Designing a nanobody against a TlpA family reductase

The starting design is a nanobody that sits across the helices of a TlpA family protein disulfide reductase from a Rhodothermales bacterium. Its CDR2 and framework cover one side of the site, while CDR3 reaches toward a neighbouring loop. All structures and outcomes here are computed predictions, and none has been measured.

Target sequence: MYLLRSLLLALVLIPPADRVPDFSLPDLDGRETRLSSVMGESLTLIDFWATWCGPCVKSIPSLVAISDSLSDQGVRVVGVNVDSPRNLSKVAPYARSLGVDYPILLDTNSEVMADLNVQAMPTLLVIDAKRNIVYVHEGFRPGDEDVVRREIEELLKDH

Starting nanobody: EVQLVESGGGLVQPGGSLRLSCAASGVTSSTNVMGWFRQAPGKGREFVATHVIYGGRGRTNYADSVKGRFTISRDNAGNSVYLQMNSLRAEDTAVYYCLFMDLDVIIGGESVDYWGQGTQVTVSS

Structure prediction before any mutation:
């Protein structure tokens, strides 16, 4: 049992954490973009959205506000759009209309969304600088903009 | 139902100015987008400028081609949007469409957006 305490210190050698791989997707200009090249120094908010998803579109102004107010604290927002190829021409106009000033990456076959087991729309994945998932917010309901902001501000205190 | 009424288009010489207006009626949302797209002959509709109201704040967004020349603004009630167009160029010639996006309404897997009938802006000597 107490040899096991020493083994538990070695076994606390870290079960695998939920980490996001350094995936690569095209941006709105068709340039292949690696996640690590657009990440924040402290936190990265990955927003899974589509133009056909009303709650997704409704949430984006709050993410723009977070980007505006927290970017100099090392917070970055990255949009991962999952519209099919048929809707691809809508993505840039929708993002611009909503005031998006952060990168939008195109997951047109939903492979990254599926690989990360994202099952709700919208989903916000918050990762640290090592790509560990530190917070997940599924859906978007009234008041969620304040909930998300408070959570990000708390995470910044821990990082 | 939201109704949009555009005005202010016309013929102007290069370097001139125009002010477009769009009034929305039937608006009940507190979080919305109002703005302008334009369509030149033989081209697709392109983004010009938007004003987003969110959390009681306004934020403006511009296409790179119009930054510094165009200014979007919203009236105090938030039901009208204006586009002040200065230093107009021939390439600004287009039909300008008002956009309204209601961000408070969730309908069947798509956002709800409304478009005006368009107003013609012609920049010609």
């Amino acid at each position: 049992m107490y040899l096991l305490r020493s083994l538990l210190l070695a076994l606390v050698l870290i079960p695998p954490a939920d980490r996001v791989p350094d995936f690569s997707l095209p941006d709105l200009d068709g340039r292949e973009t690696r996640l690590s090249s657009v990440m924040g120094e402290s936190l990265t908010l990955i927003d899974f959205w589509a133009t056909w998803c009303g709650p997704c579109v409704k949430s984006i102004p709050s993410l723009v506000a977070i980007s505006d107010s927290l970017s100099d604290q090392g917070v970055r927002v990255v949009g991962v759009n999952v519209d099919s190829p048929r809707n691809l021409s809508k993505v840039a106009p929708y993002a611009r209309s909503l005031g998006v000033d952060y990168p939008i990456l195109l997951d047109t076959n939903s492979e990254v969304m599926a690989d990360l087991n994202v099952q709700a729309m919208p989903t916000l994945l918050v990762i640290d600088a090592k790509r560990n998932i530190v917070y997940v917010h599924e859906g978007f309901r009234p008041g969620d903009e304040d909930v998300v902001r408070r959570e990000i501000e708390e995470l910044l205190k821990d990082h | 139902e939201v109704q949009l009424v555009e005005s202010g288009g016309g013929l102007v010489q290069p370097g001139g100015s125009l002010r477009l207006s769009c009034a929305a009626s039937g608006v009940t949302s507190s979080t919305n987008v109002m703005g302008w797209f334009r369509q030149a002959p033989g081209k697709g509709r392109e983004f010009v400028a938007t004003h987003v109201i969110y959390g009681g704040r306004g934020r403006t967004n511009y296409a790179d081609s119009v930054k510094g020349r165009f200014t979007i603004s919203r009236d105090n009630a938030g039901n009208s949007v204006y586009l002040q167009m200065n230093s107009l160029r021939a390439e600004d010639t287009a039909v300008y469409y008002c956009l309204f996006m209601d961000l408070d309404v969730i309908i069947g897997g798509e956002s709800v957006d409304y478009w005006g009938q368009g107003t013609q802006v012609t920049v010609s000597s």

Numbering runs sequentially along each chain, without an antibody scheme. The nanobody's Arg59 forms salt bridges with target Asp68 and Asp101, and its Asp104 pairs with target Lys58. Its Phe37 and Phe47 rest on target Pro93 and Arg96. Every mutation is in the nanobody, and each mutant is compared with the template, the best design so far.

1. What happens with leucine 103 to valine and aspartate 113 to asparagine? The mutant ranks far lower, with no reliable pose. In CDR3, Leu103 lies against target Leu98, while Asp113 only grazes target Tyr94. Shortening the leucine may weaken a hydrophobic contact, though the two effects cannot be separated.

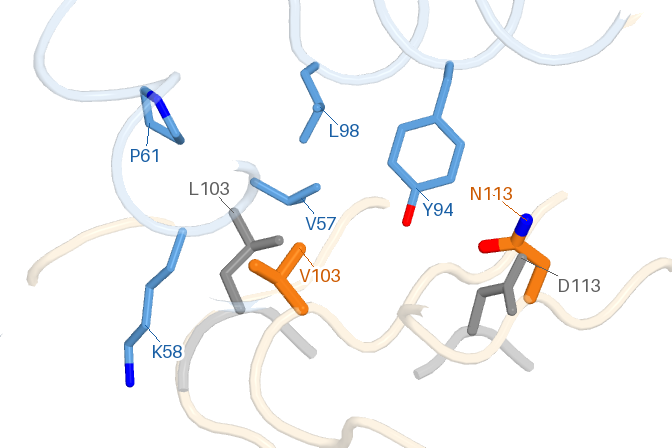
Leucine 103 to valine and aspartate 113 to asparagine near target Leu98 and Tyr94, with old side chains gray, new ones orange and target residues blue. The close-ups each come from a single predicted structure, whose polar contacts are dashed; the text goes by what most predictions agree on, which may be fewer bonds.

2. How about tyrosine 54 to glutamate with aspartate 104 to serine? This pair ranks far lower and cannot be placed with confidence. Tyr54, in CDR2, contacts target Pro61, Ser62 and Glu145, so a glutamate there might meet repulsion. Serine also lacks the charge that Asp104 offers target Lys58.

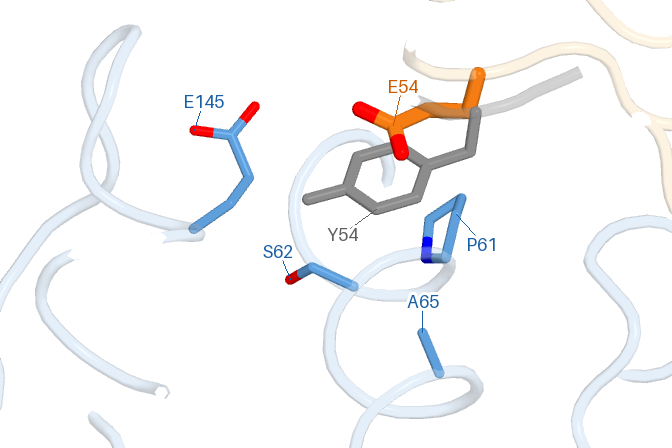
Tyrosine 54 to glutamate near target Pro61, Ser62 and Glu145.

3. What follows from arginine 59 to serine and serine 111 to isoleucine? The mutant ranks higher and becomes the template. In CDR2, Ser59 gives up the arginine's salt bridges and other contacts. In CDR3, Ile111 keeps the contact with target Val57 and adds target Gly54, while Leu103 gains a backbone hydrogen bond to target Lys58. Better hydrophobic packing plausibly outweighs the loss.

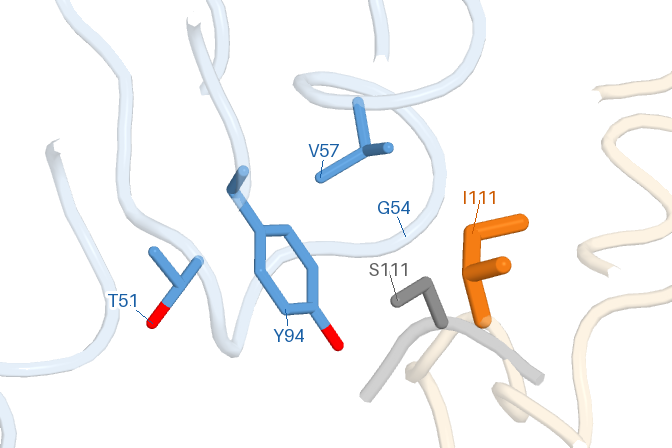
Serine 111 to isoleucine near target Gly54 and Val57.

4. Where do threonine 50 to glutamine and leucine 103 to asparagine leave us? Far lower in rank, without a dependable pose. Thr50, in CDR2, hydrogen-bonds to the backbone of target Ser97, and glutamine may be too long for that. Asparagine puts a polar group where Leu103 meets nonpolar target Pro61 and Leu98.

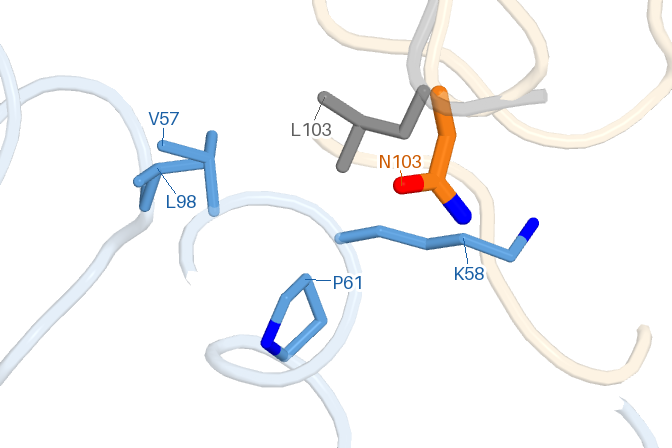
Leucine 103 to asparagine, laid onto the template's pose, near target Pro61 and Leu98.

5. And valine 33 to glycine with tyrosine 54 to phenylalanine? These rank far lower, and the pose becomes uncertain. Val33, in CDR1, only brushes target Ser97 and Leu98, and phenylalanine keeps the tyrosine's ring. The contacts explain little, although glycine could loosen the nanobody's own structure.

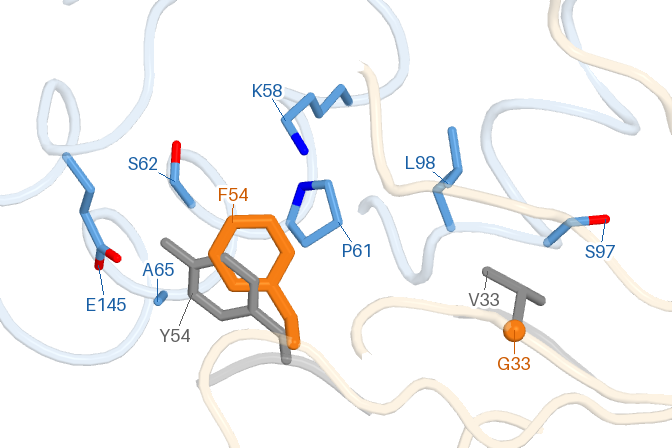
Valine 33 to glycine and tyrosine 54 to phenylalanine, laid onto the template's pose, near target Leu98 and Pro61.

6. What of threonine 50 to asparagine and tyrosine 54 to isoleucine? The mutant ranks far lower, again lacking a trustworthy pose. Asparagine may not reproduce the threonine's fit against target Ser97, and isoleucine reshapes the contact at target Pro61. Either could matter.

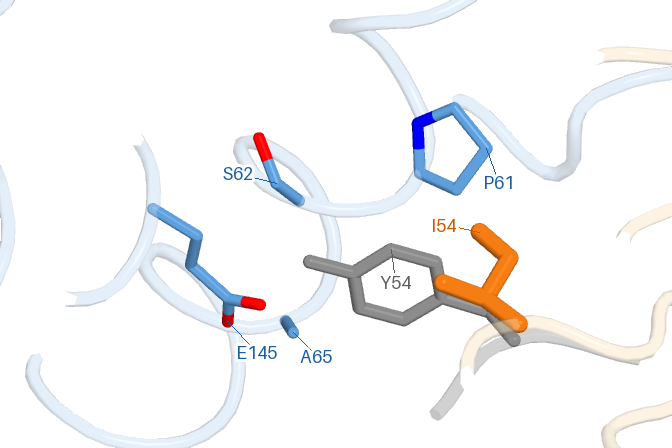
Tyrosine 54 to isoleucine, laid onto the template's pose, near target Pro61 and Ser62.

7. How does leucine 103 to valine fare alongside glutamate 110 to serine? It ranks far lower. Val103 touches target Val57 and Lys58 instead of Pro61 and Leu98, and its backbone hydrogen bond is gone. Ser110, also in CDR3, leaves target Trp52 to bond with target Lys90. Other contacts appear, but the nanobody's Phe37 and Ile106 lose their packing, suggesting a shifted, poorer fit.

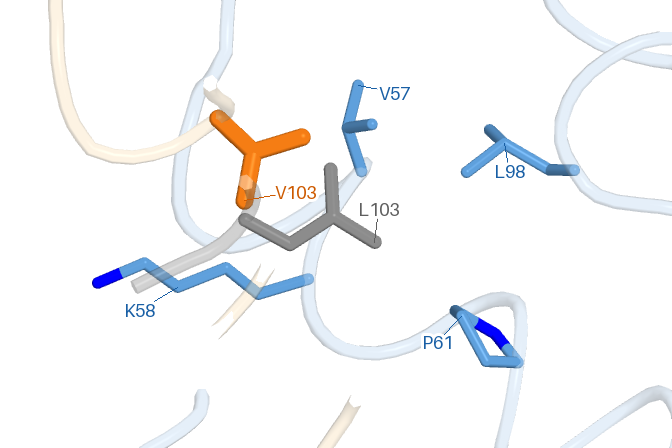
Leucine 103 to valine near target Val57, Lys58, Pro61 and Leu98.

8. What comes of valine 52 to phenylalanine and aspartate 113 to glutamate? The design ranks far lower, and no convincing pose emerges. Val52, in CDR2, nestles against target Pro61 and Leu98, where a ring may be too bulky. Asp113 has little contact to lose, though a longer side chain could also interfere.

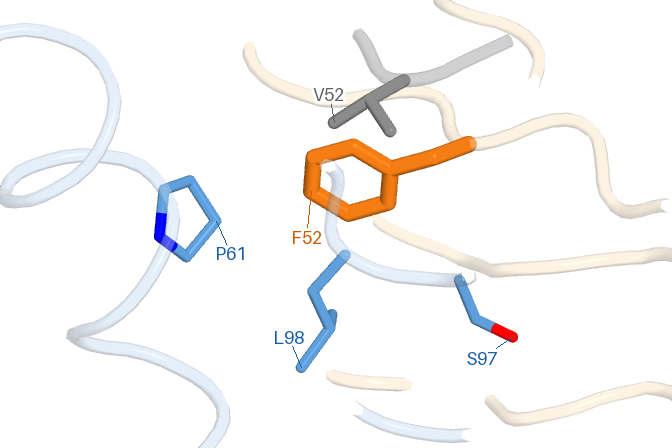
Valine 52 to phenylalanine near target Pro61 and Leu98.

9. Suppose we make isoleucine 106 to valine and glutamate 110 to threonine? The mutant ranks lower. Thr110 still meets target Trp52, but the shorter Val106 in CDR3 holds only target Gly54 and lets go of target Pro55. Leu103 also loses its backbone hydrogen bond, so the loop probably sits less snugly.

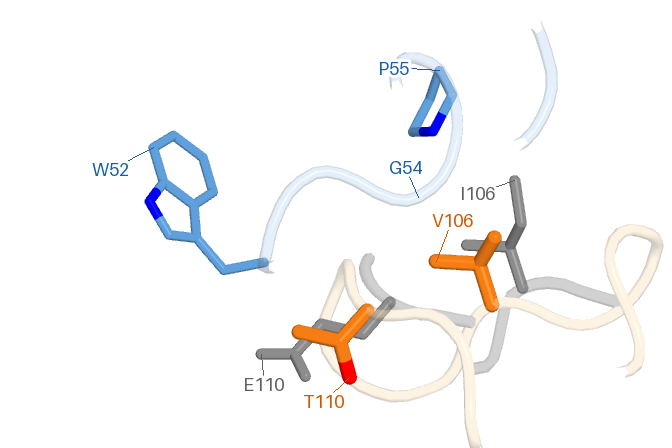
Isoleucine 106 to valine and glutamate 110 to threonine near target Trp52, Gly54 and Pro55.

10. What do valine 33 to leucine and aspartate 104 to asparagine do? Together they rank far lower. Leu33 reaches target Leu98, but Val52 loses its contact with that residue. Neutral Asn104 forfeits the salt bridge to target Lys58, and Leu103's backbone bond goes too. Crowding and lost charge pairing may both contribute.

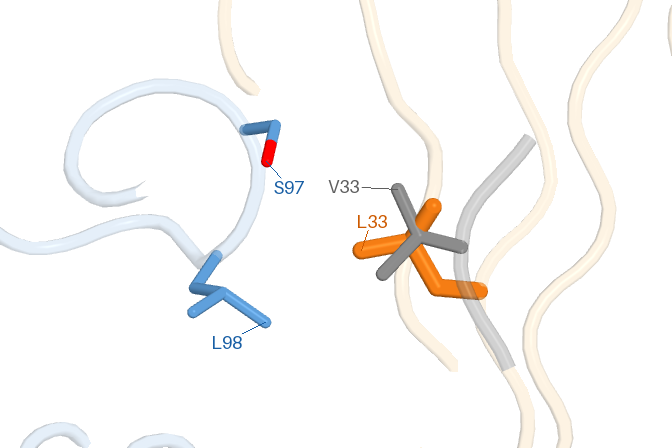
Valine 33 to leucine near target Ser97 and Leu98.

11. How do tyrosine 54 to serine and aspartate 113 to asparagine compare? They rank about level with the template, which stays. Ser54 merely skims target Pro61, while Asn113 now packs against target Tyr94 and hydrogen-bonds to it. The gain may offset the loss, or the ring may simply be dispensable.

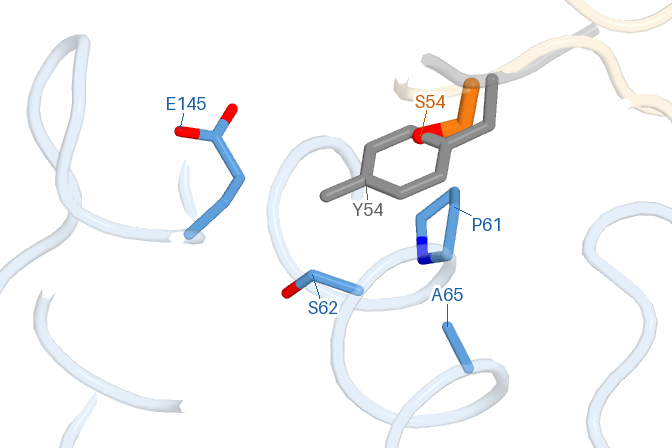
Tyrosine 54 to serine near target Pro61, Ser62 and Glu145.

12. What about glutamate 110 to tyrosine with isoleucine 111 to leucine? This mutant ranks far lower. Tyr110 still contacts target Trp52, and Leu111 still contacts target Gly54 and Val57. However, Leu103 loses target Pro61 and its bond to target Lys58, so the new shapes may displace another part of CDR3.

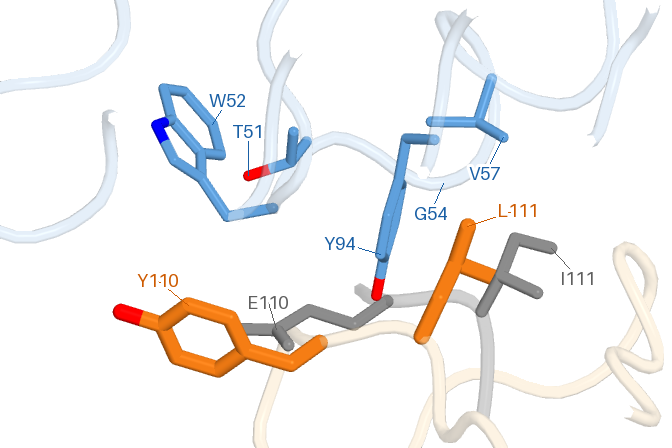
Glutamate 110 to tyrosine and isoleucine 111 to leucine near target Trp52, Gly54 and Val57.

13. Where do serine 59 to arginine and glycine 109 to tyrosine take us? To a higher rank, and both enter the template. Arg59 regains target Val64, the salt bridges to target Asp68 and Asp101, and a bond to the backbone of target Gly99. In CDR3, Tyr109 keeps the glycine's backbone bond with target Gly54, adds packing on target Trp52, Cys53 and Pro55, and hydrogen-bonds to the backbone of target Met121. Charge pairing and added surface probably both help.

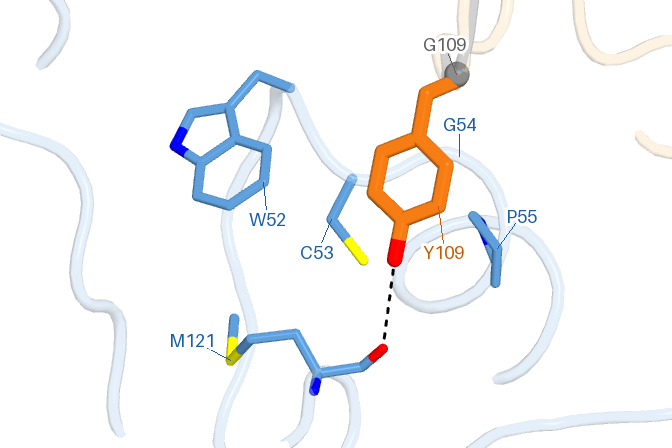
Glycine 109 to tyrosine near target Trp52, Cys53, Pro55 and Met121.

14. What is the effect of threonine 31 to aspartate and methionine 101 to isoleucine? The rank is lower. Position 31, in CDR1, makes no lasting contact either way. In CDR3, Met101 lies against target Tyr94, whereas Ile101 only grazes target Ser97. Asp113 picks up a bond to that tyrosine, but Leu103 loses target Pro61 and Leu98. A short, branched side chain may lack the reach needed at 101.

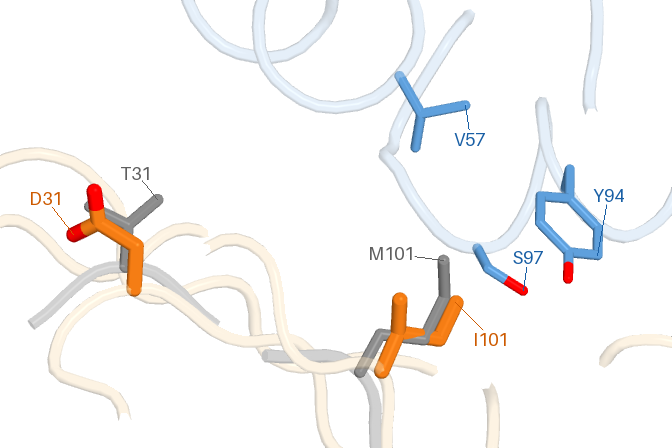
Threonine 31 to aspartate and methionine 101 to isoleucine, with target Tyr94 and Ser97.

15. And if we make glycine 55 to lysine and methionine 101 to arginine? The mutant ranks higher and takes over as the template. In CDR2, where glycine made no steady contact, Lys55 forms a salt bridge with target Asp146. Arg101 keeps the packing on target Tyr94 and adds a hydrogen bond to target Ser97. Phe37, Phe47 and Tyr54 gain contacts too. Both long side chains seem to find suitable polar partners, so the credit cannot be divided.

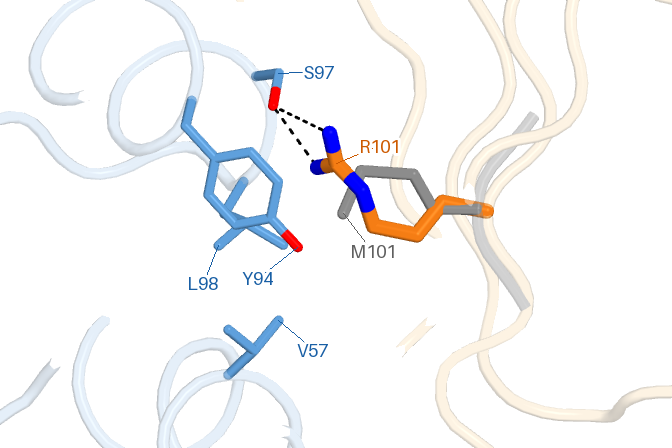
Methionine 101 to arginine near target Tyr94 and Ser97.

16. How do tyrosine 54 to isoleucine and arginine 59 to lysine perform? They rank lower. Ile54 retains target Pro61 but loses target Ser62 and Ala65. Lys59 keeps only target Val64, suggesting that its single amine cannot replace arginine's branched network of bonds. Lys55 switches to target Glu145, and the framework's Asp64 loses a salt bridge to target Arg96.

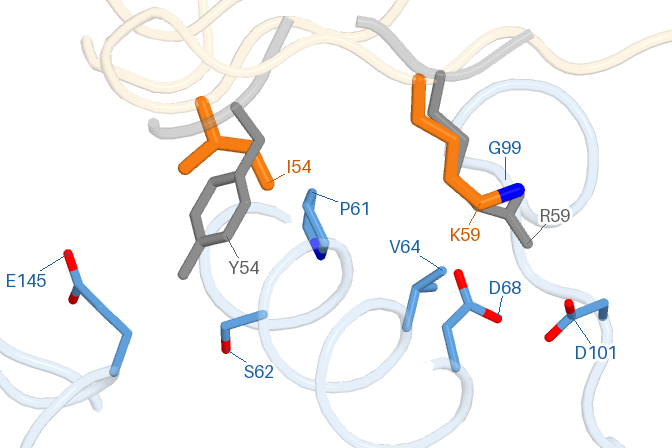
Tyrosine 54 to isoleucine and arginine 59 to lysine near target Pro61, Asp68 and Asp101.

17. What results from aspartate 104 to glutamine and tyrosine 109 to threonine? The pair ranks lower. Gln104 trades the salt bridge with target Lys58 for a backbone hydrogen bond. Thr109 bonds to that lysine too, but abandons all the tyrosine's contacts, and several framework contacts with target Arg96 vanish. The new bonds apparently do not compensate.

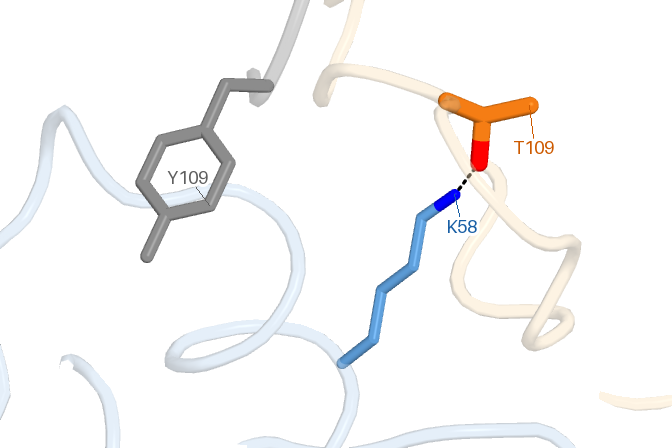
Tyrosine 109 to threonine near target Lys58, with the old nanobody laid onto the new pose.

18. What happens with arginine 101 to leucine and leucine 103 to asparagine? The mutant ranks far lower and has no reliable pose. Leucine cannot make the arginine's hydrogen bond to target Ser97, and asparagine probably suits target Pro61 and Leu98 poorly.

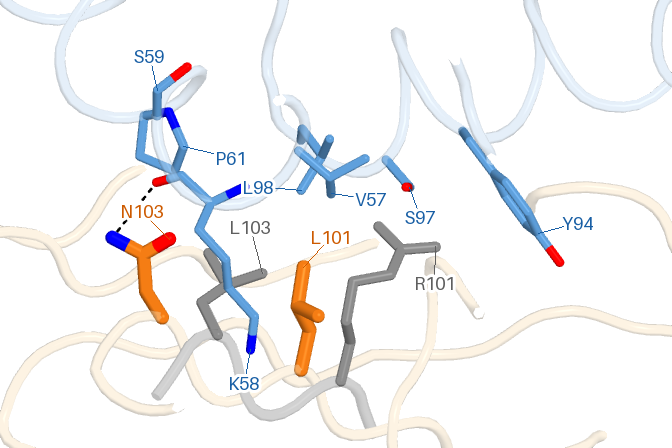
Arginine 101 to leucine and leucine 103 to asparagine near target Tyr94, Ser97, Pro61 and Leu98.

The best design is mutant 15, which ranks far higher than the start and has a confidently predicted interface. It carries glycine 55 to lysine, methionine 101 to arginine, glycine 109 to tyrosine and serine 111 to isoleucine, with the original Arg59 restored.

Final nanobody: EVQLVESGGGLVQPGGSLRLSCAASGVTSSTNVMGWFRQAPGKGREFVATHVIYKGRGRTNYADSVKGRFTISRDNAGNSVYLQMNSLRAEDTAVYYCLFRDLDVIIGYEIVDYWGQGTQVTVSS

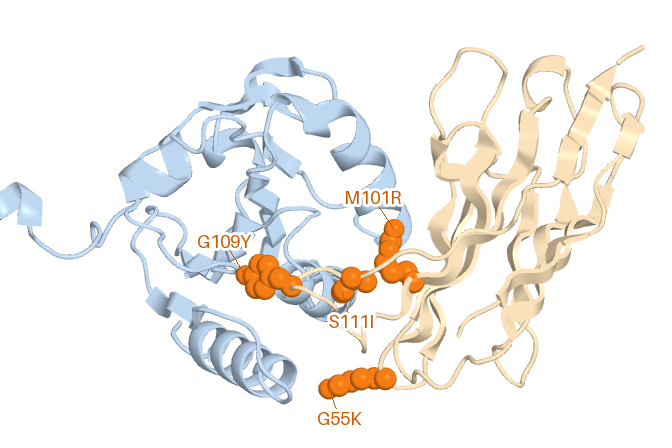
The final complex, with the target pale blue, the nanobody pale orange and side chains that differ from the start as orange spheres.

What does this target want from a binder? Since the mutations come in pairs, each preference is an inference. The predictions favor a closely fitted hydrophobic core: Val52 and Leu103 at target Leu98, and Ile106 and Ile111 along target Gly54, Pro55 and Val57. They favor tyrosine at 109 beside target Trp52, a small Thr50 at target Ser97, and a long Arg101 spanning target Tyr94 and Ser97. Around these they favor matched charges, with Asp104 facing target Lys58, Lys55 facing target Asp146, and Arg59 facing target Asp68 and Asp101, although that arginine can be lost in a mutant that still improves.

The predictions disfavor shorter or polar side chains at 103, a neutral residue at 104, a bulky ring at 52, and replacements for Val33, Thr50 or Glu110. Position 54 is less clear-cut, since serine is tolerated there in one pairing.